# Tuning an antibody against a YbbR-like domain-containing protein

A strand glutamate, set between a glycine and a tyrosine, marks this site on the target, a bacterial YbbR-like domain-containing protein. Leucines and lysines lie nearby.

Target sequence: MLKDALIKDWQYKLLALFMGTTLWFIHNFGGKVPMNIERYIEIFNQRDGYTYKLERKKVRLKLSVMERFVSEEMIENITVGIDVKGLEEGEYLLKVYVKNVPKFIVSVEKIEPDYVKVKVIKAPNRGQ

Starting antibody Fv: VH: EVQLVQSGAEVKKPGASVKVSCKASGYTFTDYDMHWVRQAPGQGLEWIGYIRLSTGDTTYRRKFQGRVTMTADTSTSTVYMELSSLRSEDTAVYYCARLYDLLDTSNDNDYWGQGTLVTVSS VL: DVQVTQSPSSLSASVGDRVTITCRSSQSNDPGRVKPVISWYLHKPGKAPQLLIYEASKRASGVPDRFSGSGSGTDFTLTISSLQPEDFATYYCQQRPYSIYTFGQGTKVEIK

Folding the sequences together gives this model.
């Protein structure tokens, strides 16, 4: 079975070629550069009769982008928001969510701040 | 200087009502909520509720709903808490407090009244 | 209503000891979305409660730097780095989501 030993060596050579090609591809095309943007906070799932006061209107996003593949439209479509669904009157620290992040092309490295102070106020008198 | 001065100690019989006052000074009365907290002997602190002085709206802990009424007189900067249908377990020291406001970055502290002892005994 | 549980319910320590008190919230409406707003209070007999820590980790005005707060999720701690004789008191954590302010049952700290 001398040819079985040769086939095994061939398998190792193919594996090495595949690994080497993969590493070369990662090295040449996988680079990301830092990018900072600001976005206004959108408030999702608001209820009638409630007012939502925020500590701040904007957050800063620290992104890593594949410069070769990223488009201006992809960045413009990135939005941030907080979800106030089902929240009664009170004071909250709400998580900031980032939406429309292009998979594999853009990574969100940091959200500043990652939580936003929100005061939920029930407005019982509309005529005033 | 912010000060909250409460009315004096009271002794009541079961079934009666008590009305505790809390006079505020040193700040704009209607800009802040006023909270009430009590401590029965041998027990921890228990939050009762608050009145939002800008609107007059009240929020009470469910346990006290229907027995507690909070009111205010803006001309004297005084908040009142009335507790009805008193029982012996309502014996406690009652505090008014202006608690720290999450969105008011100019204030990083609370202000508390001196406490009012309410004793309910036969 | 949300329940707030402190541990231990009492402890004894000597002056200079490091003391840690824990506070656990029974529930959050959505723990990934809503972070609890936690405050720590000191209460001595015959005196009004005193705010020590707000927003889990921020020290109130006039509070010595030996007091610190930390925690995440539903578990929070108050730490006294070097206990002083004046630190004999009952300590309370407080949580405030949903217009309801809830105090823990208290932790009595006895010196010696």
């Amino acid at each position: 079975m001398l040819k079985d030993a040769l086939i095994k060596d061939w398998q190792y050579k193919l594996l090495a070629l595949f690994m080497g090609t993969t590493l070369w591809f990662i090295h040449n095309f996988g680079g990301k550069v830092p990018m900072n943007i600001e976005r206004y906070i959108e408030i999702f799932n608001q209820r009638d009769g409630y007012t939502y006061k925020l500590e701040r209107k904007k957050v800063r996003l620290k992104l890593s982008v594949m410069e070769r593949f990223v488009s201006e439209e992809m960045i413009e479509n990135i939005t941030v928001g907080i979800d106030v669904k089902g929240l009664e009157e009170g004071e909250y620290l709400l998580k900031v969510y980032v939406k429309n992040v292009p998979k594999f092309i853009v990574s969100v490295e940091k959200i500043e701040p990652d939580y936003v102070k929100v005061k939920v106020i029930k407005a019982p008198n509309r005529g005033q | 200087e912010v000060q909250l001065v409460q009315s004096g100690a009271e002794v009541k019989k079961p079934g009666a009502s008590v009305k505790v006052s809390c006079k505020a000074s040193g700040y704009t009365f209607t800009d802040y909520d006023m909270h009430w907290v009590r401590q029965a002997p041998g027990q921890g602190l228990e939050w009762i509720g608050y009145i939002r002085l800008s609107t007059g709206d009240t929020t009470y802990r469910r346990k006290f709903q229907g027995r507690v009424t909070m009111t205010a007189d803006t001309s004297t900067s005084t908040v009142y808490m009335e507790l009805s249908s008193l029982r012996s377990e309502d014996t406690a020291v009652y505090y008014c407090a202006r608690l720290y406001d999450l969105l008011d970055t100019s204030n990083d502290n609370d202000y508390w009244g001196q406490g009012t002892l309410v004793t309910v005994s036969s | 209503d949300v329940q707030v549980t402190q541990s231990p319910s009492s402890l004894s320590a000597s002056v200079g000891d490091r003391v840690t008190i824990t506070c656990r919230s029974s529930q959050s409406n959505d723990p990934g979305r809503v972070k609890p707003v936690i405050s720590w209070y000191l209460h001595k007999p015959g005196k009004a409660p005193q705010l020590l820590i707000y927003e889990a980790s921020k020290r109130a005005s006039g509070v010595p730097d030996r007091f610190s707060g930390s925690g995440s999720g539903t578990d929070f701690t108050l730490t006294i780095s070097s206990l002083q004789p004046e630190d004999f008191a009952t300590y309370y954590c407080q949580q405030r989501p949903y217009s309801i302010y809830t105090f823990g049952q208290g932790t009595k700290v006895e010196i010696k």

Every structure and binding outcome here comes from computation, not experiment. Numbering is sequential along each chain, and each step mutates the template, meaning the best design so far.

## Step 1: heavy-chain L102->T

Heavy-chain L102, in CDR-H3, rests against target E91 and K117. If built, would the threonine variant outbind the template?

Prediction: Probably not; it would fall short. No reliable pose emerges, but threonine may be too small and polar here.

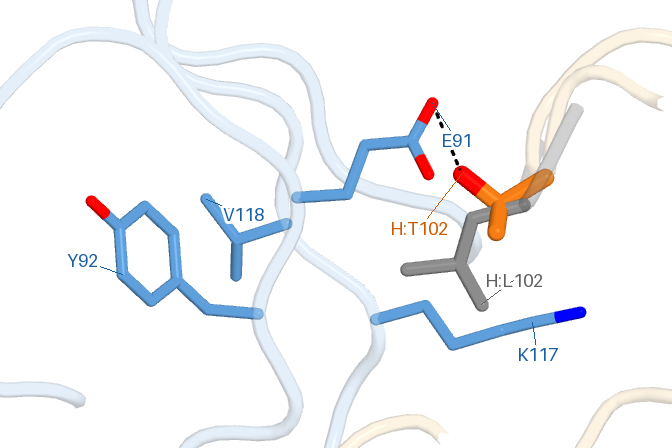
Heavy-chain L102->T, with the old side chain gray, the new one orange, and target residues including E91 and K117 blue. Only one of the repeated predictions is pictured each time, with dashes for its possible hydrogen bonds; the description keeps to bonds found in a majority of the models.

## Step 2: heavy-chain R52->S / light-chain V34->Y

Heavy-chain R52 (CDR-H2) forms a salt bridge with target E89, close to K119. Light-chain V34 (CDR-L1) touches target L94. Should this pair enhance or reduce affinity?

Prediction: It is expected to reduce affinity sharply. The complex cannot be modelled confidently. Losing the salt bridge may matter, but this step cannot separate the mutations.

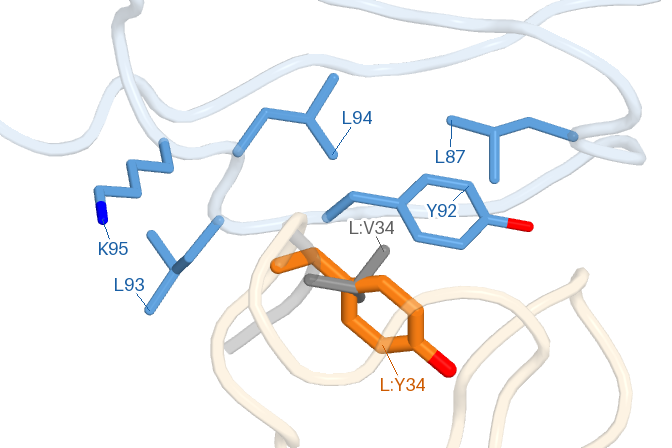
Light-chain V34->Y beside target L87, Y92 and L94.

## Step 3: light-chain R33->I

Light-chain R33 (CDR-L1) lies against target D83 and pairs with its charge. It hydrogen-bonds to the backbone of target D83 and K85, while its own backbone bonds to that of K95. Does isoleucine reduce binding?

Prediction: Yes, modelled binding drops. The pose is uncertain, but an isoleucine side chain cannot supply arginine's polar contacts.

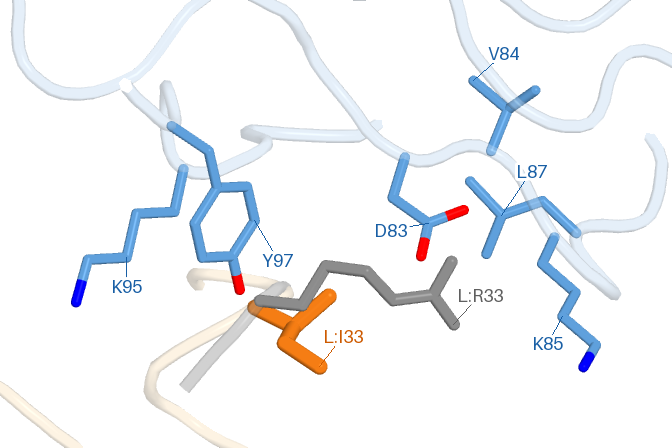
Light-chain R33->I beside target D83, K85 and K95.

## Step 4: heavy-chain L102->I

Heavy-chain L102, against target E91 and K117, becomes its isomer. Does that affect binding at all?

Prediction: Yes, computed binding strengthens, and this becomes the template. Isoleucine touches the same residues, so the contacts do not explain the gain. Since threonine is also beta-branched, shape and hydrophobic bulk may matter together.

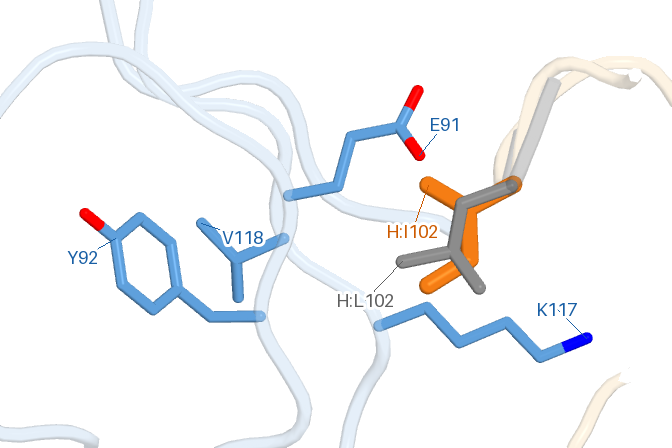
Heavy-chain L102->I beside target E91 and K117.

## Step 5: light-chain R33->N

In this template, light-chain R33 lacks the salt bridge but keeps its other contacts with target D83, K85 and K95. How does asparagine alter the interaction?

Prediction: It is probably diminished, so the template stays. Only the backbone bond to target K95 survives, suggesting that asparagine lacks reach.

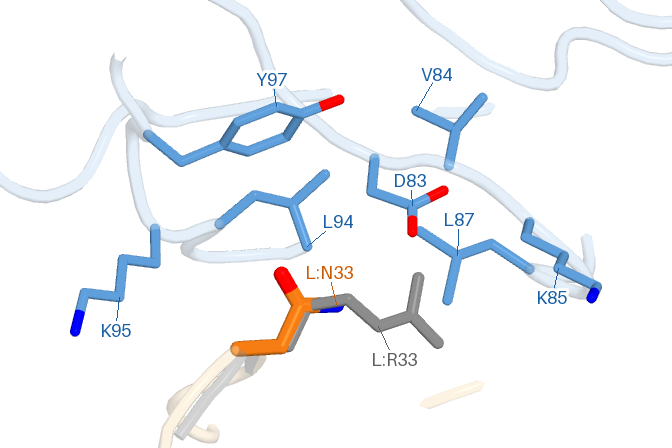
Light-chain R33->N near target D83, K85 and K95.

## Step 6: light-chain Y98->R

Light-chain Y98 (CDR-L3) leans on target Y92. Would an arginine variant beat the template?

Prediction: Probably not; it would fall far short. Arginine only grazes target E88, E89 and Y92, apparently giving up packing without earning a salt bridge.

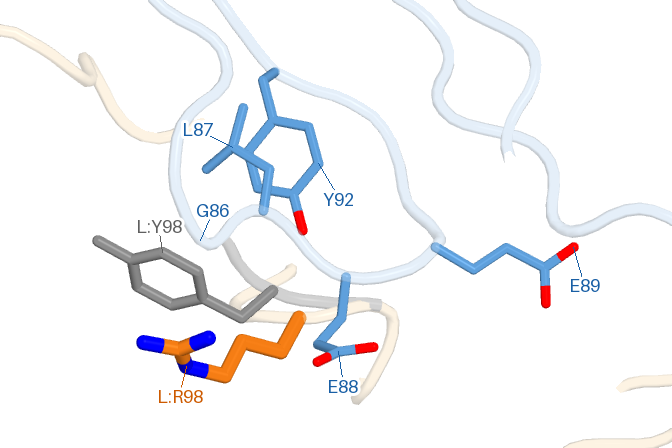
Light-chain Y98->R near target E88, E89 and Y92.

## Step 7: heavy-chain D57->T / light-chain Y98->L

Heavy-chain D57 (CDR-H2) skims target K122 through N125, while light-chain Y98 meets target Y92. Is this pair expected to raise or lower affinity?

Prediction: It is expected to raise it, and both mutations carry forward. The threonine brushes target E89 and K122 through P124; the leucine just reaches Y92. Heavy-chain R52 gains packing against target E89, while light-chain S99 loses a hydrogen bond to that residue's backbone. Removing a negative charge near E89 may help, but neither mutation can be credited alone.

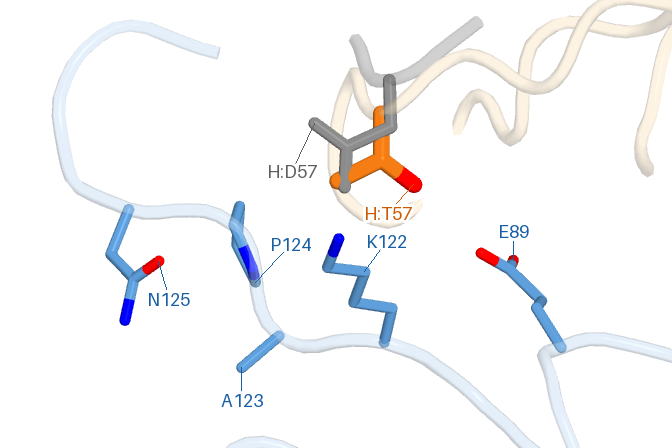
Heavy-chain D57->T near target E89, K122 and P124.

## Step 8: light-chain R33->N

Light-chain R33 still engages target D83, K85 and K95. Does asparagine reduce binding in the updated template?

Prediction: Yes, predicted binding falls. Asparagine bonds to target Y97 and the backbone of D83 and K95, but loses the K85 bond and D83 packing. Light-chain G32 also loses its backbone bond to target Y115. The new bond seemingly cannot compensate.

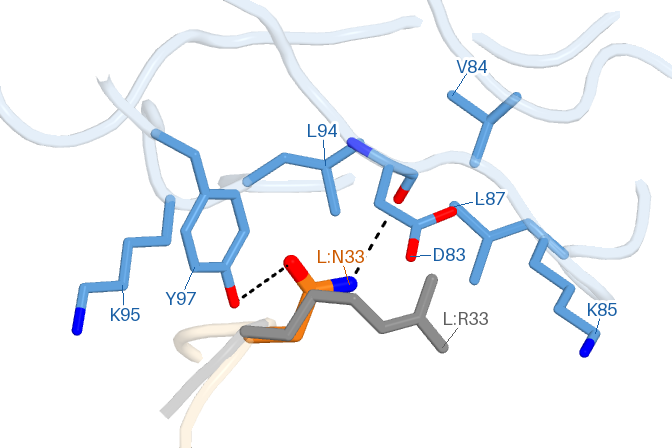
Light-chain R33->N with target D83, K95 and Y97.

## Step 9: light-chain V37->I

Light-chain V37 (CDR-L1) contacts target L93. Does the larger isoleucine do anything to binding?

Prediction: Yes, it strengthens modelled binding and joins the template. Isoleucine reaches target Y92 as well as L93, plausibly burying more nonpolar surface.

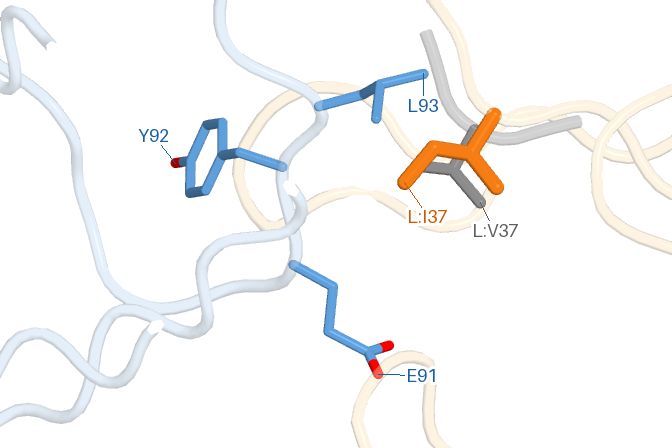
Light-chain V37->I beside target E91, Y92 and L93.

## Step 10: light-chain V34->Y

Light-chain V34 sits against target L94. How does tyrosine alone alter the interaction?

Prediction: The computed interaction is diminished. Tyrosine touches target L87 and L94, and light-chain R33 regains its salt bridge to target D83, so the contacts leave the loss unexplained. The ring may be too bulky.

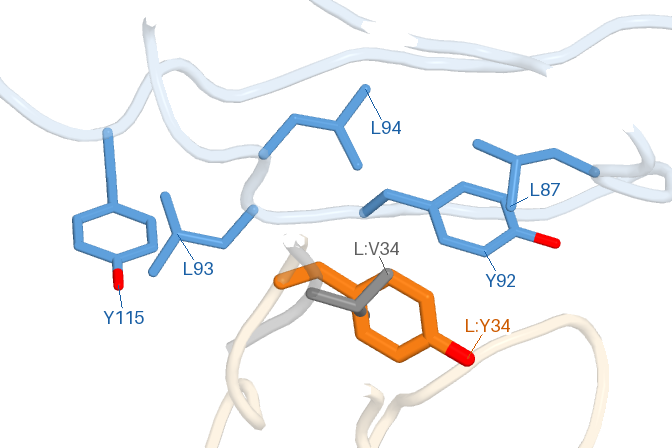
Light-chain V34->Y with target L87, L94 and Y115.

## Step 11: light-chain R33->Q

Light-chain R33 spans target D83 and K85 and pairs backbones with K95. Would a glutamine variant outbind the template?

Prediction: Probably not; it would trail by a wide margin. Glutamine keeps the bonds to the backbone of target D83 and K95. Like asparagine, it misses the K85 bond and D83 packing, which may explain the loss.

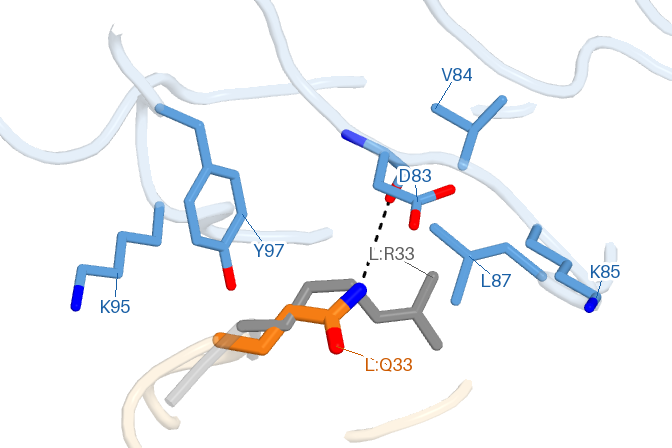
Light-chain R33->Q near target D83, K85 and K95.

## Step 12: heavy-chain T57->I

Heavy-chain T57 now rests on target P124. Should isoleucine enhance or reduce affinity?

Prediction: Neither is expected, and the template stays. Isoleucine adds packing against target K122 and A123, perhaps too peripheral to matter.

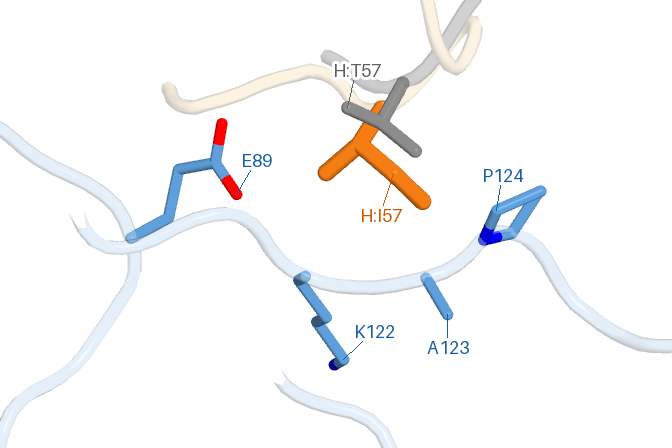
Heavy-chain T57->I beside target K122, A123 and P124.

## Step 13: heavy-chain T55->Y

Heavy-chain T55 (CDR-H2) also touches target P124. Does tyrosine reduce binding?

Prediction: No, modelled binding holds about level, and the template is unchanged. Tyrosine meets target I121, A123 and R126 instead, apparently an even trade.

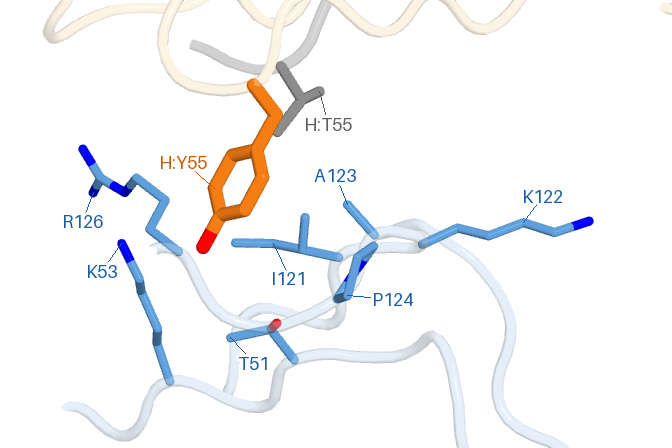
Heavy-chain T55->Y near target I121, A123 and R126.

## Step 14: light-chain R33->K / light-chain Y101->R

Light-chain R33 contacts target D83, K85 and K95, and light-chain Y101 (CDR-L3) hydrogen-bonds to target E91. Does this pair change binding at all?

Prediction: Yes, it greatly weakens computed binding. The lysine keeps its predecessor's contacts except the bond to target D83's backbone. The new arginine forms a salt bridge with target E91, which light-chain R96 already pairs with. The lost bond or crowded positive charge could be responsible; neither mutation is tested alone.

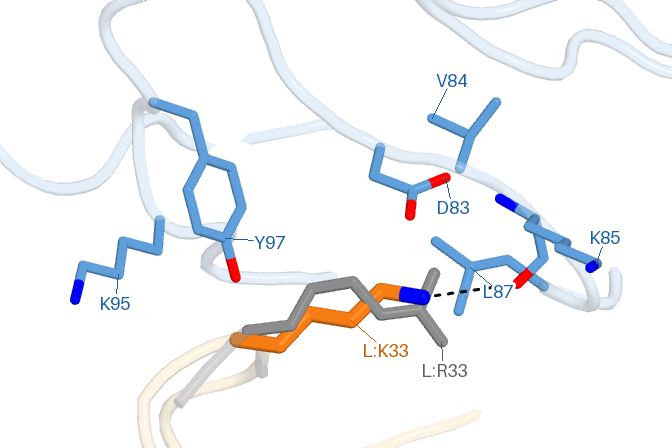
Light-chain R33->K beside target D83, K85 and K95.

## What this target wants

The best design comes from step 9 and carries heavy-chain D57->T / L102->I and light-chain V37->I / Y98->L. It is predicted to bind far better than the start, with a confidently modelled interface.

Final sequence: VH: EVQLVQSGAEVKKPGASVKVSCKASGYTFTDYDMHWVRQAPGQGLEWIGYIRLSTGTTTYRRKFQGRVTMTADTSTSTVYMELSSLRSEDTAVYYCARLYDILDTSNDNDYWGQGTLVTVSS VL: DVQVTQSPSSLSASVGDRVTITCRSSQSNDPGRVKPIISWYLHKPGKAPQLLIYEASKRASGVPDRFSGSGSGTDFTLTISSLQPEDFATYYCQQRPLSIYTFGQGTKVEIK

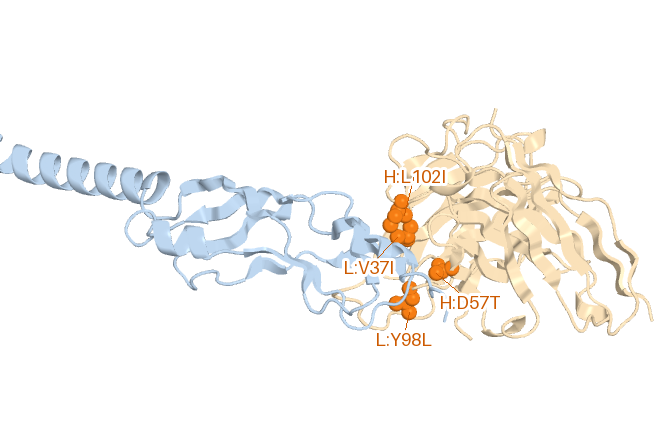
The final complex, with the target pale blue, the binder pale orange, and side chains that differ from the start as orange spheres.

On the light chain, the predictions favor arginine at 33, the only residue tried that bonds to the backbone of both target D83 and K85. Along target Y92, L93 and L94 they favor aliphatic side chains: light-chain V34, I37 and L98, the last supported only together with heavy-chain T57. At heavy-chain 102 they prefer isoleucine.

Polar partners surround this packing in the model. Target E89 meets heavy-chain Y50 and R52, target E91 meets light-chain R96 and Y101, and target K117 and K119 pair with light-chain E55 and heavy-chain D101, respectively. None of these is mutated in isolation.

The predictions argue against replacing light-chain R33, and against tyrosine at light-chain 34, arginine at light-chain 98 or threonine at heavy-chain 102. The larger side chains tried at heavy-chain 55 and 57 are tolerated but bring no expected gain.